# Fitting a minibinder to a plasmid stabilization protein

A tyrosine shares one helical face with leucines and a valine on our target, a plasmid stabilization system protein from Novosphingobium. We compare variants of a 70-residue minibinder at this site, making each mutation on the running best. All structures and outcomes are computed, not measured.

Target sequence: MRRLVFHELADKDARRATEDYALTAGLDVALRFVYRLQDTYASIARAPDGGSPRWAYELSVPGLRSRSVKGFPWAAFYLVAEDRIEILRLLHLQSDIPAWLAADPEA

Starting binder: MKKLNRLTAEAHRGEGSDKMLEDLAEIKQELKDLIRYGDGNKLVKYWSLLALVKIVMKSAREQIAEAAAQ

In silico complex, binder last:
Amino acid sequence: MRRLVFHELADKDARRATEDYALTAGLDVALRFVYRLQDTYASIARAPDGGSPRWAYELSVPGLRSRSVKGFPWAAFYLVAEDRIEILRLLHLQSDIPAWLAADPEA
Amino acid sequence: MKKLNRLTAEAHRGEGSDKMLEDLAEIKQELKDLIRYGDGNKLVKYWSLLALVKIVMKSAREQIAEAAAQ
Repeated sequence: MRRLVFHELADKDARRATEDYALTAGLDVALRFVYRLQDTYASIARAPDGGSPRWAYELSVPGLRSRSVKGFPWAAFYLVAEDRIEILRLLHLQSDIPAWLAADPEA
Repeated sequence: MKKLNRLTAEAHRGEGSDKMLEDLAEIKQELKDLIRYGDGNKLVKYWSLLALVKIVMKSAREQIAEAAAQ
């Protein structure tokens, strides 16, 4: 399996989503989310070409792929390089995905 | 992580204690070690769990402080 490299924003996205679930839905939901998210990353590492190329077309970003987190309204966005997979963002499916993918990493 | 589930339930019920904080501190240290030396493909899992442990510890500390102020 290729090595996953998590961008800073992807780390922040995941922690923020996890904390929000813990505070609003309970720790059991947050733990389930973390495990489902890890399953998503494992699937990306095993079969990176299985992710959806839909957003590459809409945003004109060649190679961009996404995979949904099963059971939760989130998707991980990534690029496949020769020796690694770069996890760029974890975004809520009802968010302004184009805006977040173009966002300045300062936040 | 069965232990974290139990400790979280106790904190939810307002049963924060010094023993609970000691157990959470052990889990926190284990997660820090996994972040440094563990499986790089699981780093987001480890960071996310660490964030959860900090939330539970904060809740337990507040419960202990409130009880001491009685």

## Helix 3 and the loop before it

Would mutating the binder's valine 44 to alanine disrupt binding? Yes, predicted binding weakens. Val44 rests against the target's Phe6 and Tyr41, whereas the alanine variant cannot be placed reliably. A lone methyl group is probably too short to reach those rings.

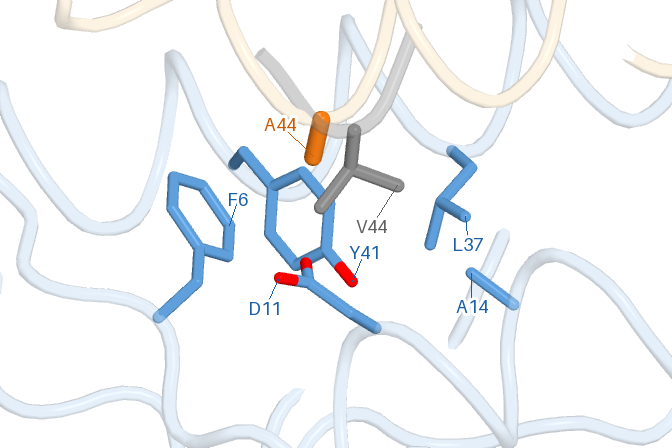
Valine 44 (gray) to alanine (orange), with target residues including Phe6 and Tyr41 in blue. Throughout, dashed lines are the polar contacts of just the one model drawn; the text follows the consensus of the predictions, so the two can differ.

Had binder lysine 42 been changed to glutamate, would the hold be firmer? No, it is modelled as about equally firm. Either loop residue leans on the target's Gln38, suggesting that charge matters little here, although binder Lys45 loses touch with target Tyr35.

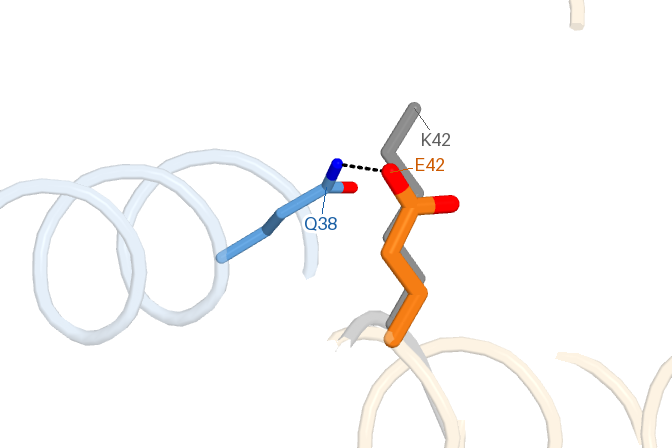
Lysine 42 to glutamate, beside target Gln38.

Is it true that mutating binder lysine 45 to leucine would impair recognition? No, predicted recognition stays steady. Lysine lies along the target's Val34, Tyr35 and Gln38. Leucine keeps only Gln38, and binder Ser48 leaves target Thr18, so the lost contacts seem dispensable.

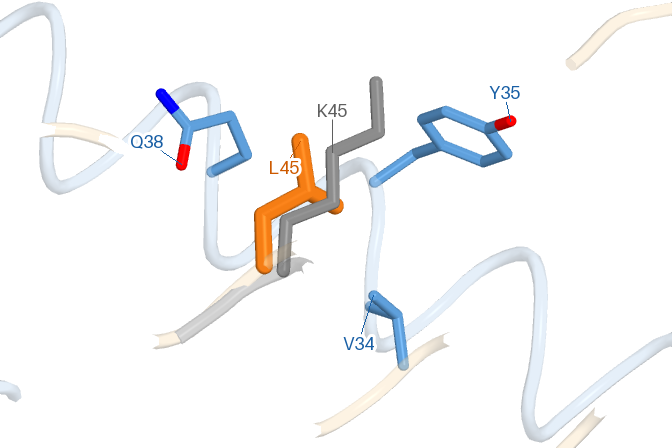
Lysine 45 to leucine, with target Val34, Tyr35 and Gln38.

Does changing valine 44 to aspartate make the binder hold more tightly or more loosely than the running best? More loosely, by prediction, and no dependable arrangement emerges. Aspartate would bring charge against the target's Phe6 and Tyr41. Together with alanine, this suggests a need for nonpolar bulk.

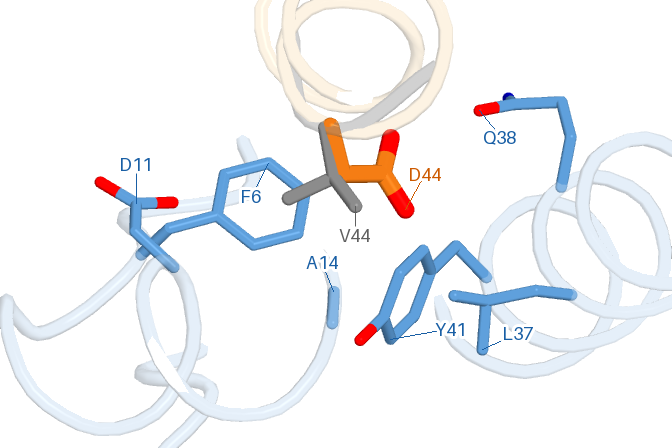
Valine 44 to aspartate, laid onto the earlier pose near target Phe6, Asp11 and Tyr41.

What happens to affinity on mutating binder leucine 52 to valine? Predicted affinity falls. Leucine nestles among the target's Thr18, Ala30 and Leu31, while the variant's placement is uncertain. Valine is shorter and less suited to helices, and either could matter.

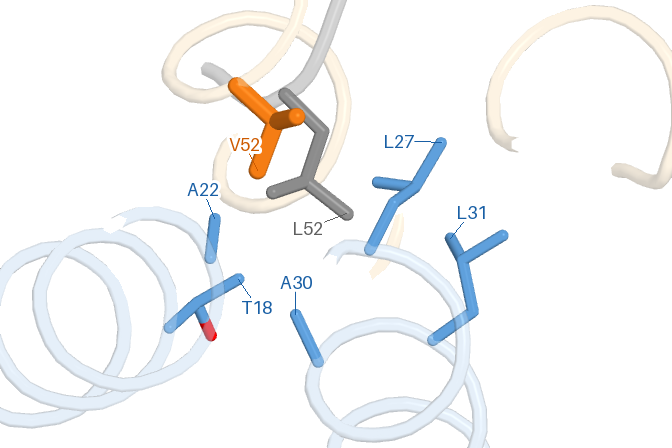
Leucine 52 to valine, near target Thr18, Ala30 and Leu31.

What would you expect mutating binder tryptophan 47 to serine to do to binding? It is predicted to strengthen it greatly, and this variant replaces the start as the running best. Tryptophan lies against the target's Arg15, whereas serine hydrogen-bonds to Asp11 and Arg15. A small hydroxyl plausibly suits this charged patch and lets the helix settle. Binder Leu43, Val44 and Ile55 gain contact with target Phe6, Asp11 and Ala22 respectively, though binder Lys45 leaves target Val34 and binder Leu52 leaves target Thr18.

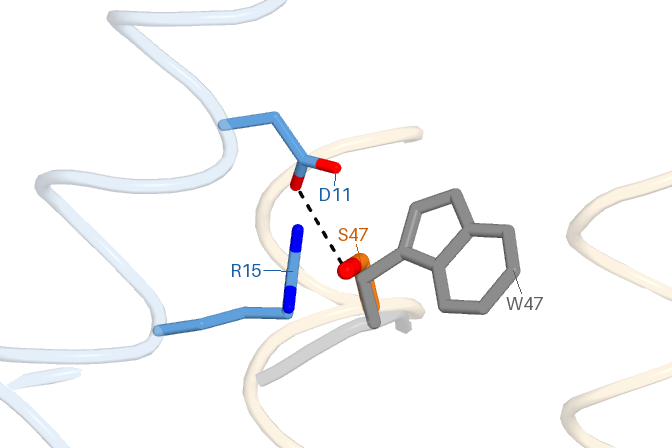
Tryptophan 47 to serine, with target Asp11 and Arg15.

## Helix 1

Would mutating binder threonine 8 to valine disrupt binding? No, it enhances predicted binding and is carried forward. Threonine touches the target's Leu27, and valine reaches Leu31 too. Trading a hydroxyl for a methyl likely suits these greasy neighbours. Binder Asn5 also gains a hydrogen bond to target Tyr35, and binder His12 meets target Asp28.

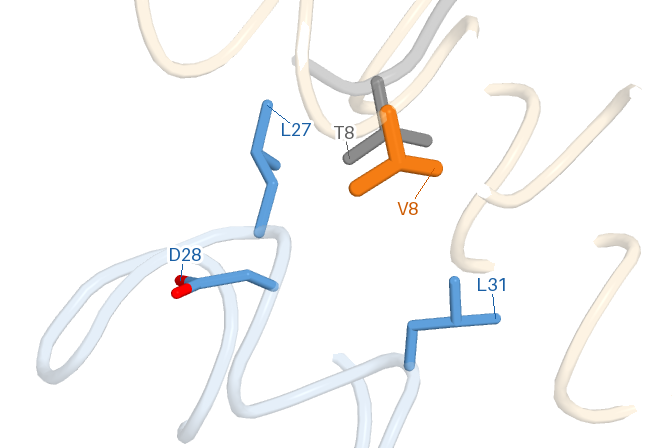
Threonine 8 to valine, with target Leu27, Asp28 and Leu31.

If the next round changes asparagine 5 to aspartate, does the binder hold on more firmly? Yes, the modelled hold is firmer, and Asp5 joins the running best. It keeps asparagine's contact with target Leu31 and hydrogen bond to Tyr35, and now also presses against that tyrosine. A carboxylate may accept the tyrosine's hydrogen bond more strongly.

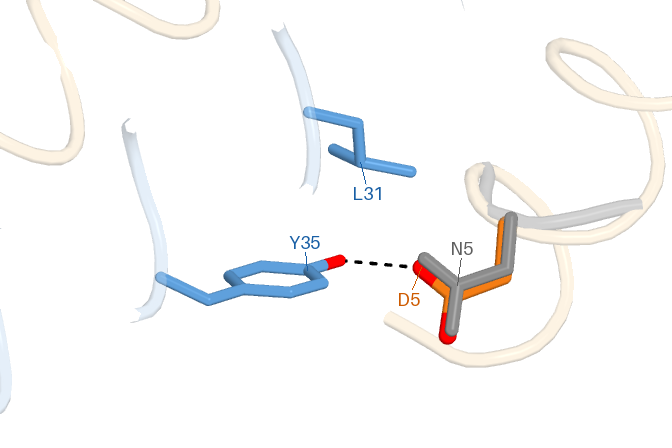
Asparagine 5 to aspartate, with target Leu31 and Tyr35.

## Across the loop and both contacting helices

Mutating binder asparagine 41 to aspartate would impair recognition: true? Not true; computed recognition is about the same, so asparagine stays. Both touch the target's Leu4 and hydrogen-bond to its backbone, which may be what counts. Losing the bond from the binder's backbone to target Gln38 appears to cost little.

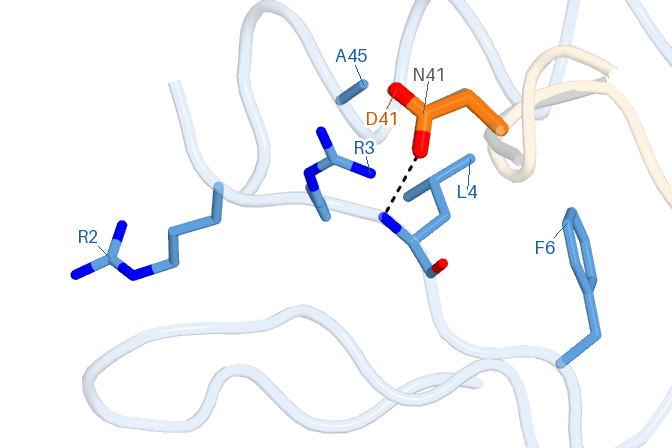
Asparagine 41 to aspartate, near target Arg2, Arg3 and Leu4.

Is binding tighter or looser after mutating binder serine 48 to isoleucine? It is predicted to be far looser. Serine sits against the target's Val34, while the variant has no trustworthy bound position. The helices probably lie too close here for a bulky, branched side chain.

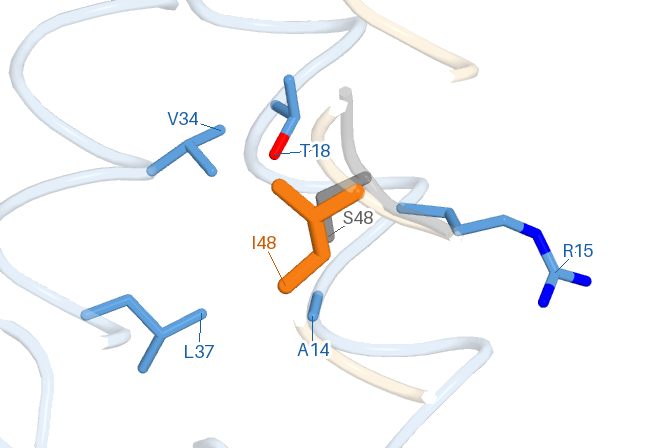
Serine 48 to isoleucine, laid onto the earlier pose near target Ala14, Thr18 and Val34.

How does affinity respond to mutating binder alanine 11 to tryptophan? Computed affinity drops sharply. Alanine only grazes the target's Leu27. Tryptophan makes fuller contact, and binder Ser48 regains target Thr18, but binder Asp5 loses target Leu31 and Tyr35, hydrogen bond included. The large ring may lever helix 1 out of place.

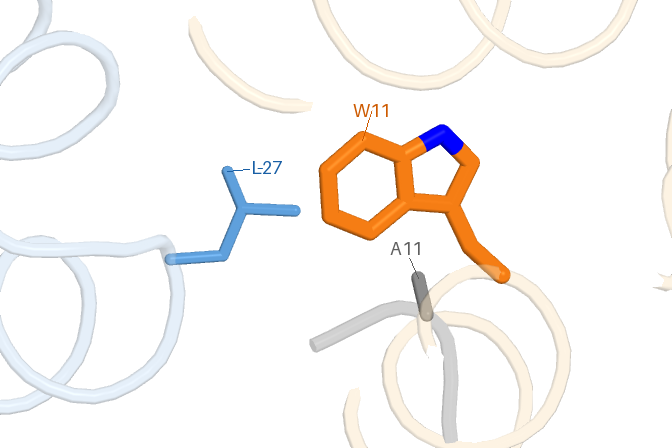
Alanine 11 to tryptophan, beside target Leu27.

What, if anything, should mutating binder histidine 12 to lysine do to binding strength? Probably nothing, according to the prediction, and histidine remains. Both touch the target's Asp28, with lysine adding a salt bridge. Competition from water may leave that pairing little net value.

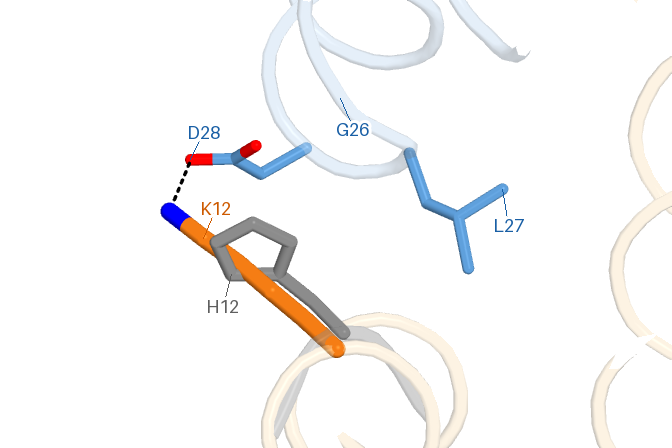
Histidine 12 to lysine, near target Leu27 and Asp28.

## Further along helix 3

Would mutating binder alanine 51 to arginine disrupt binding? No, modelled binding looks undisturbed, and alanine is retained. Alanine touches the target's Glu19. Arginine forms a salt bridge with it but also approaches the target's positive Arg15, so attraction and repulsion may cancel.

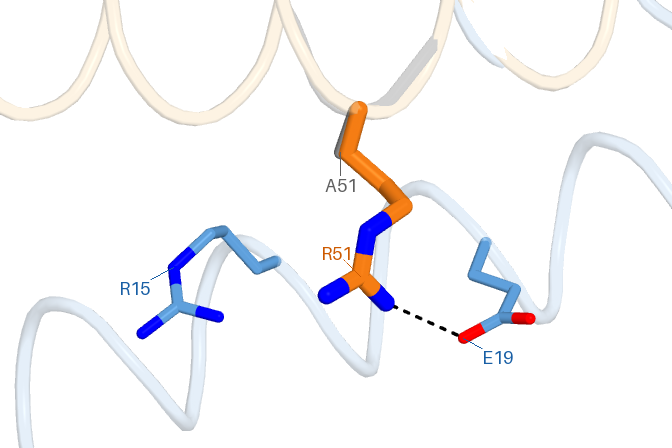
Alanine 51 to arginine, with target Arg15 and Glu19.

Had leucine 49 been changed to lysine, would the binder grip more firmly? No, the expected grip is much weaker. Leucine rests on the target's Val34, whereas lysine merely brushes Val34, Tyr35 and Gln38. Binder Asn41 and Lys42 also lose target Gln38, and binder Lys45 loses target Tyr35. A charge at this nonpolar spot seems to unsettle the neighbouring stretch.

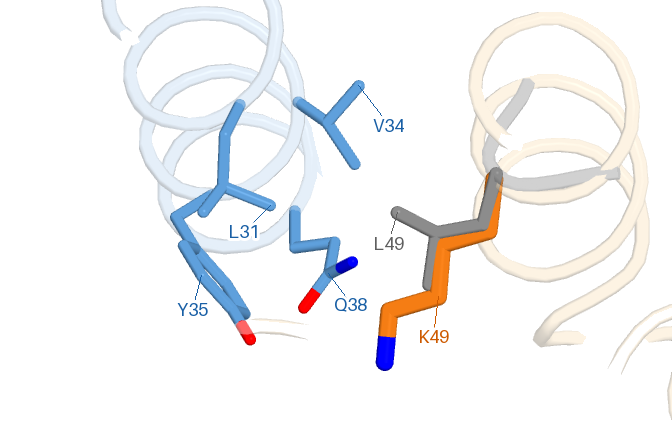
Leucine 49 to lysine, near target Val34, Tyr35 and Gln38.

Is it true that mutating binder isoleucine 55 to valine would impair recognition? No, predicted recognition holds level, and isoleucine stays. It spans the target's Glu19 and Ala22, while the shorter valine keeps only Ala22. A new contact between binder Ala51 and target Arg15 may compensate.

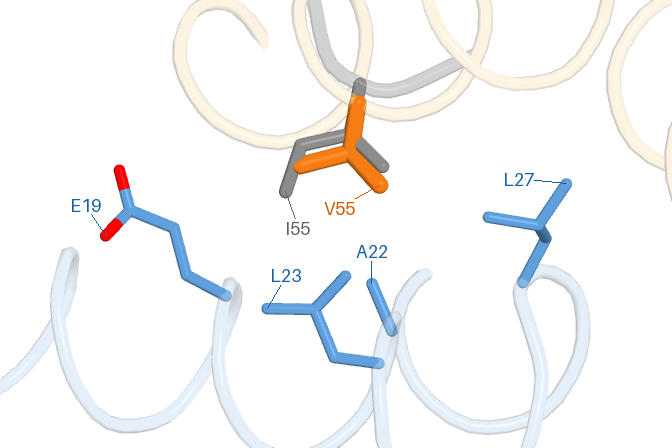
Isoleucine 55 to valine, near target Glu19 and Ala22.

Does mutating binder serine 59 to alanine tighten or loosen binding? Neither; it is predicted to bind about as well, leaving the running best unchanged. Serine skims the target's Leu27 and alanine makes no lasting contact, so this position probably contributes little.

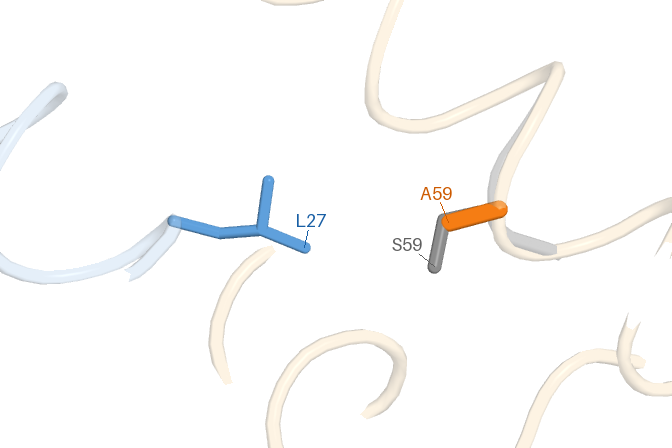
Serine 59 to alanine, with target Leu27.

## The whole interface

The best design overall combines tryptophan 47 to serine, threonine 8 to valine and asparagine 5 to aspartate. It is predicted to bind far better than the start, with a confidently modelled interface.

Its sequence: MKKLDRLVAEAHRGEGSDKMLEDLAEIKQELKDLIRYGDGNKLVKYSSLLALVKIVMKSAREQIAEAAAQ

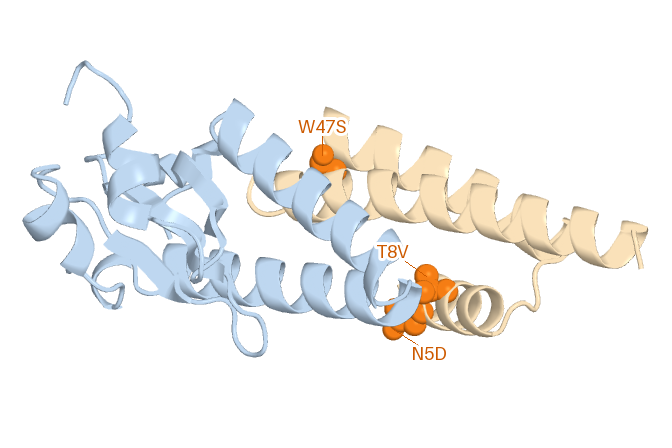
The final complex, with the target pale blue, the binder pale orange and side chains that differ from the start as orange spheres.

The predictions favor a nonpolar core of binder residues: Val44 against target Phe6 and Tyr41, Leu49 against target Val34, Leu52 against target Ala30 and Leu31, and Val8 against target Leu27 and Leu31. Around it, they favor short hydrogen-bonding side chains, with binder Ser47 facing target Asp11 and binder Asp5 facing target Tyr35.

Binder positions 12, 41, 42, 45, 51, 55 and 59 tolerate the mutations tried, and the added salt bridges bring no clear predicted gain. The predictions argue against shortening Val44 or Leu52, putting charge at 44 or 49, and placing bulky side chains at 11, 47 or 48.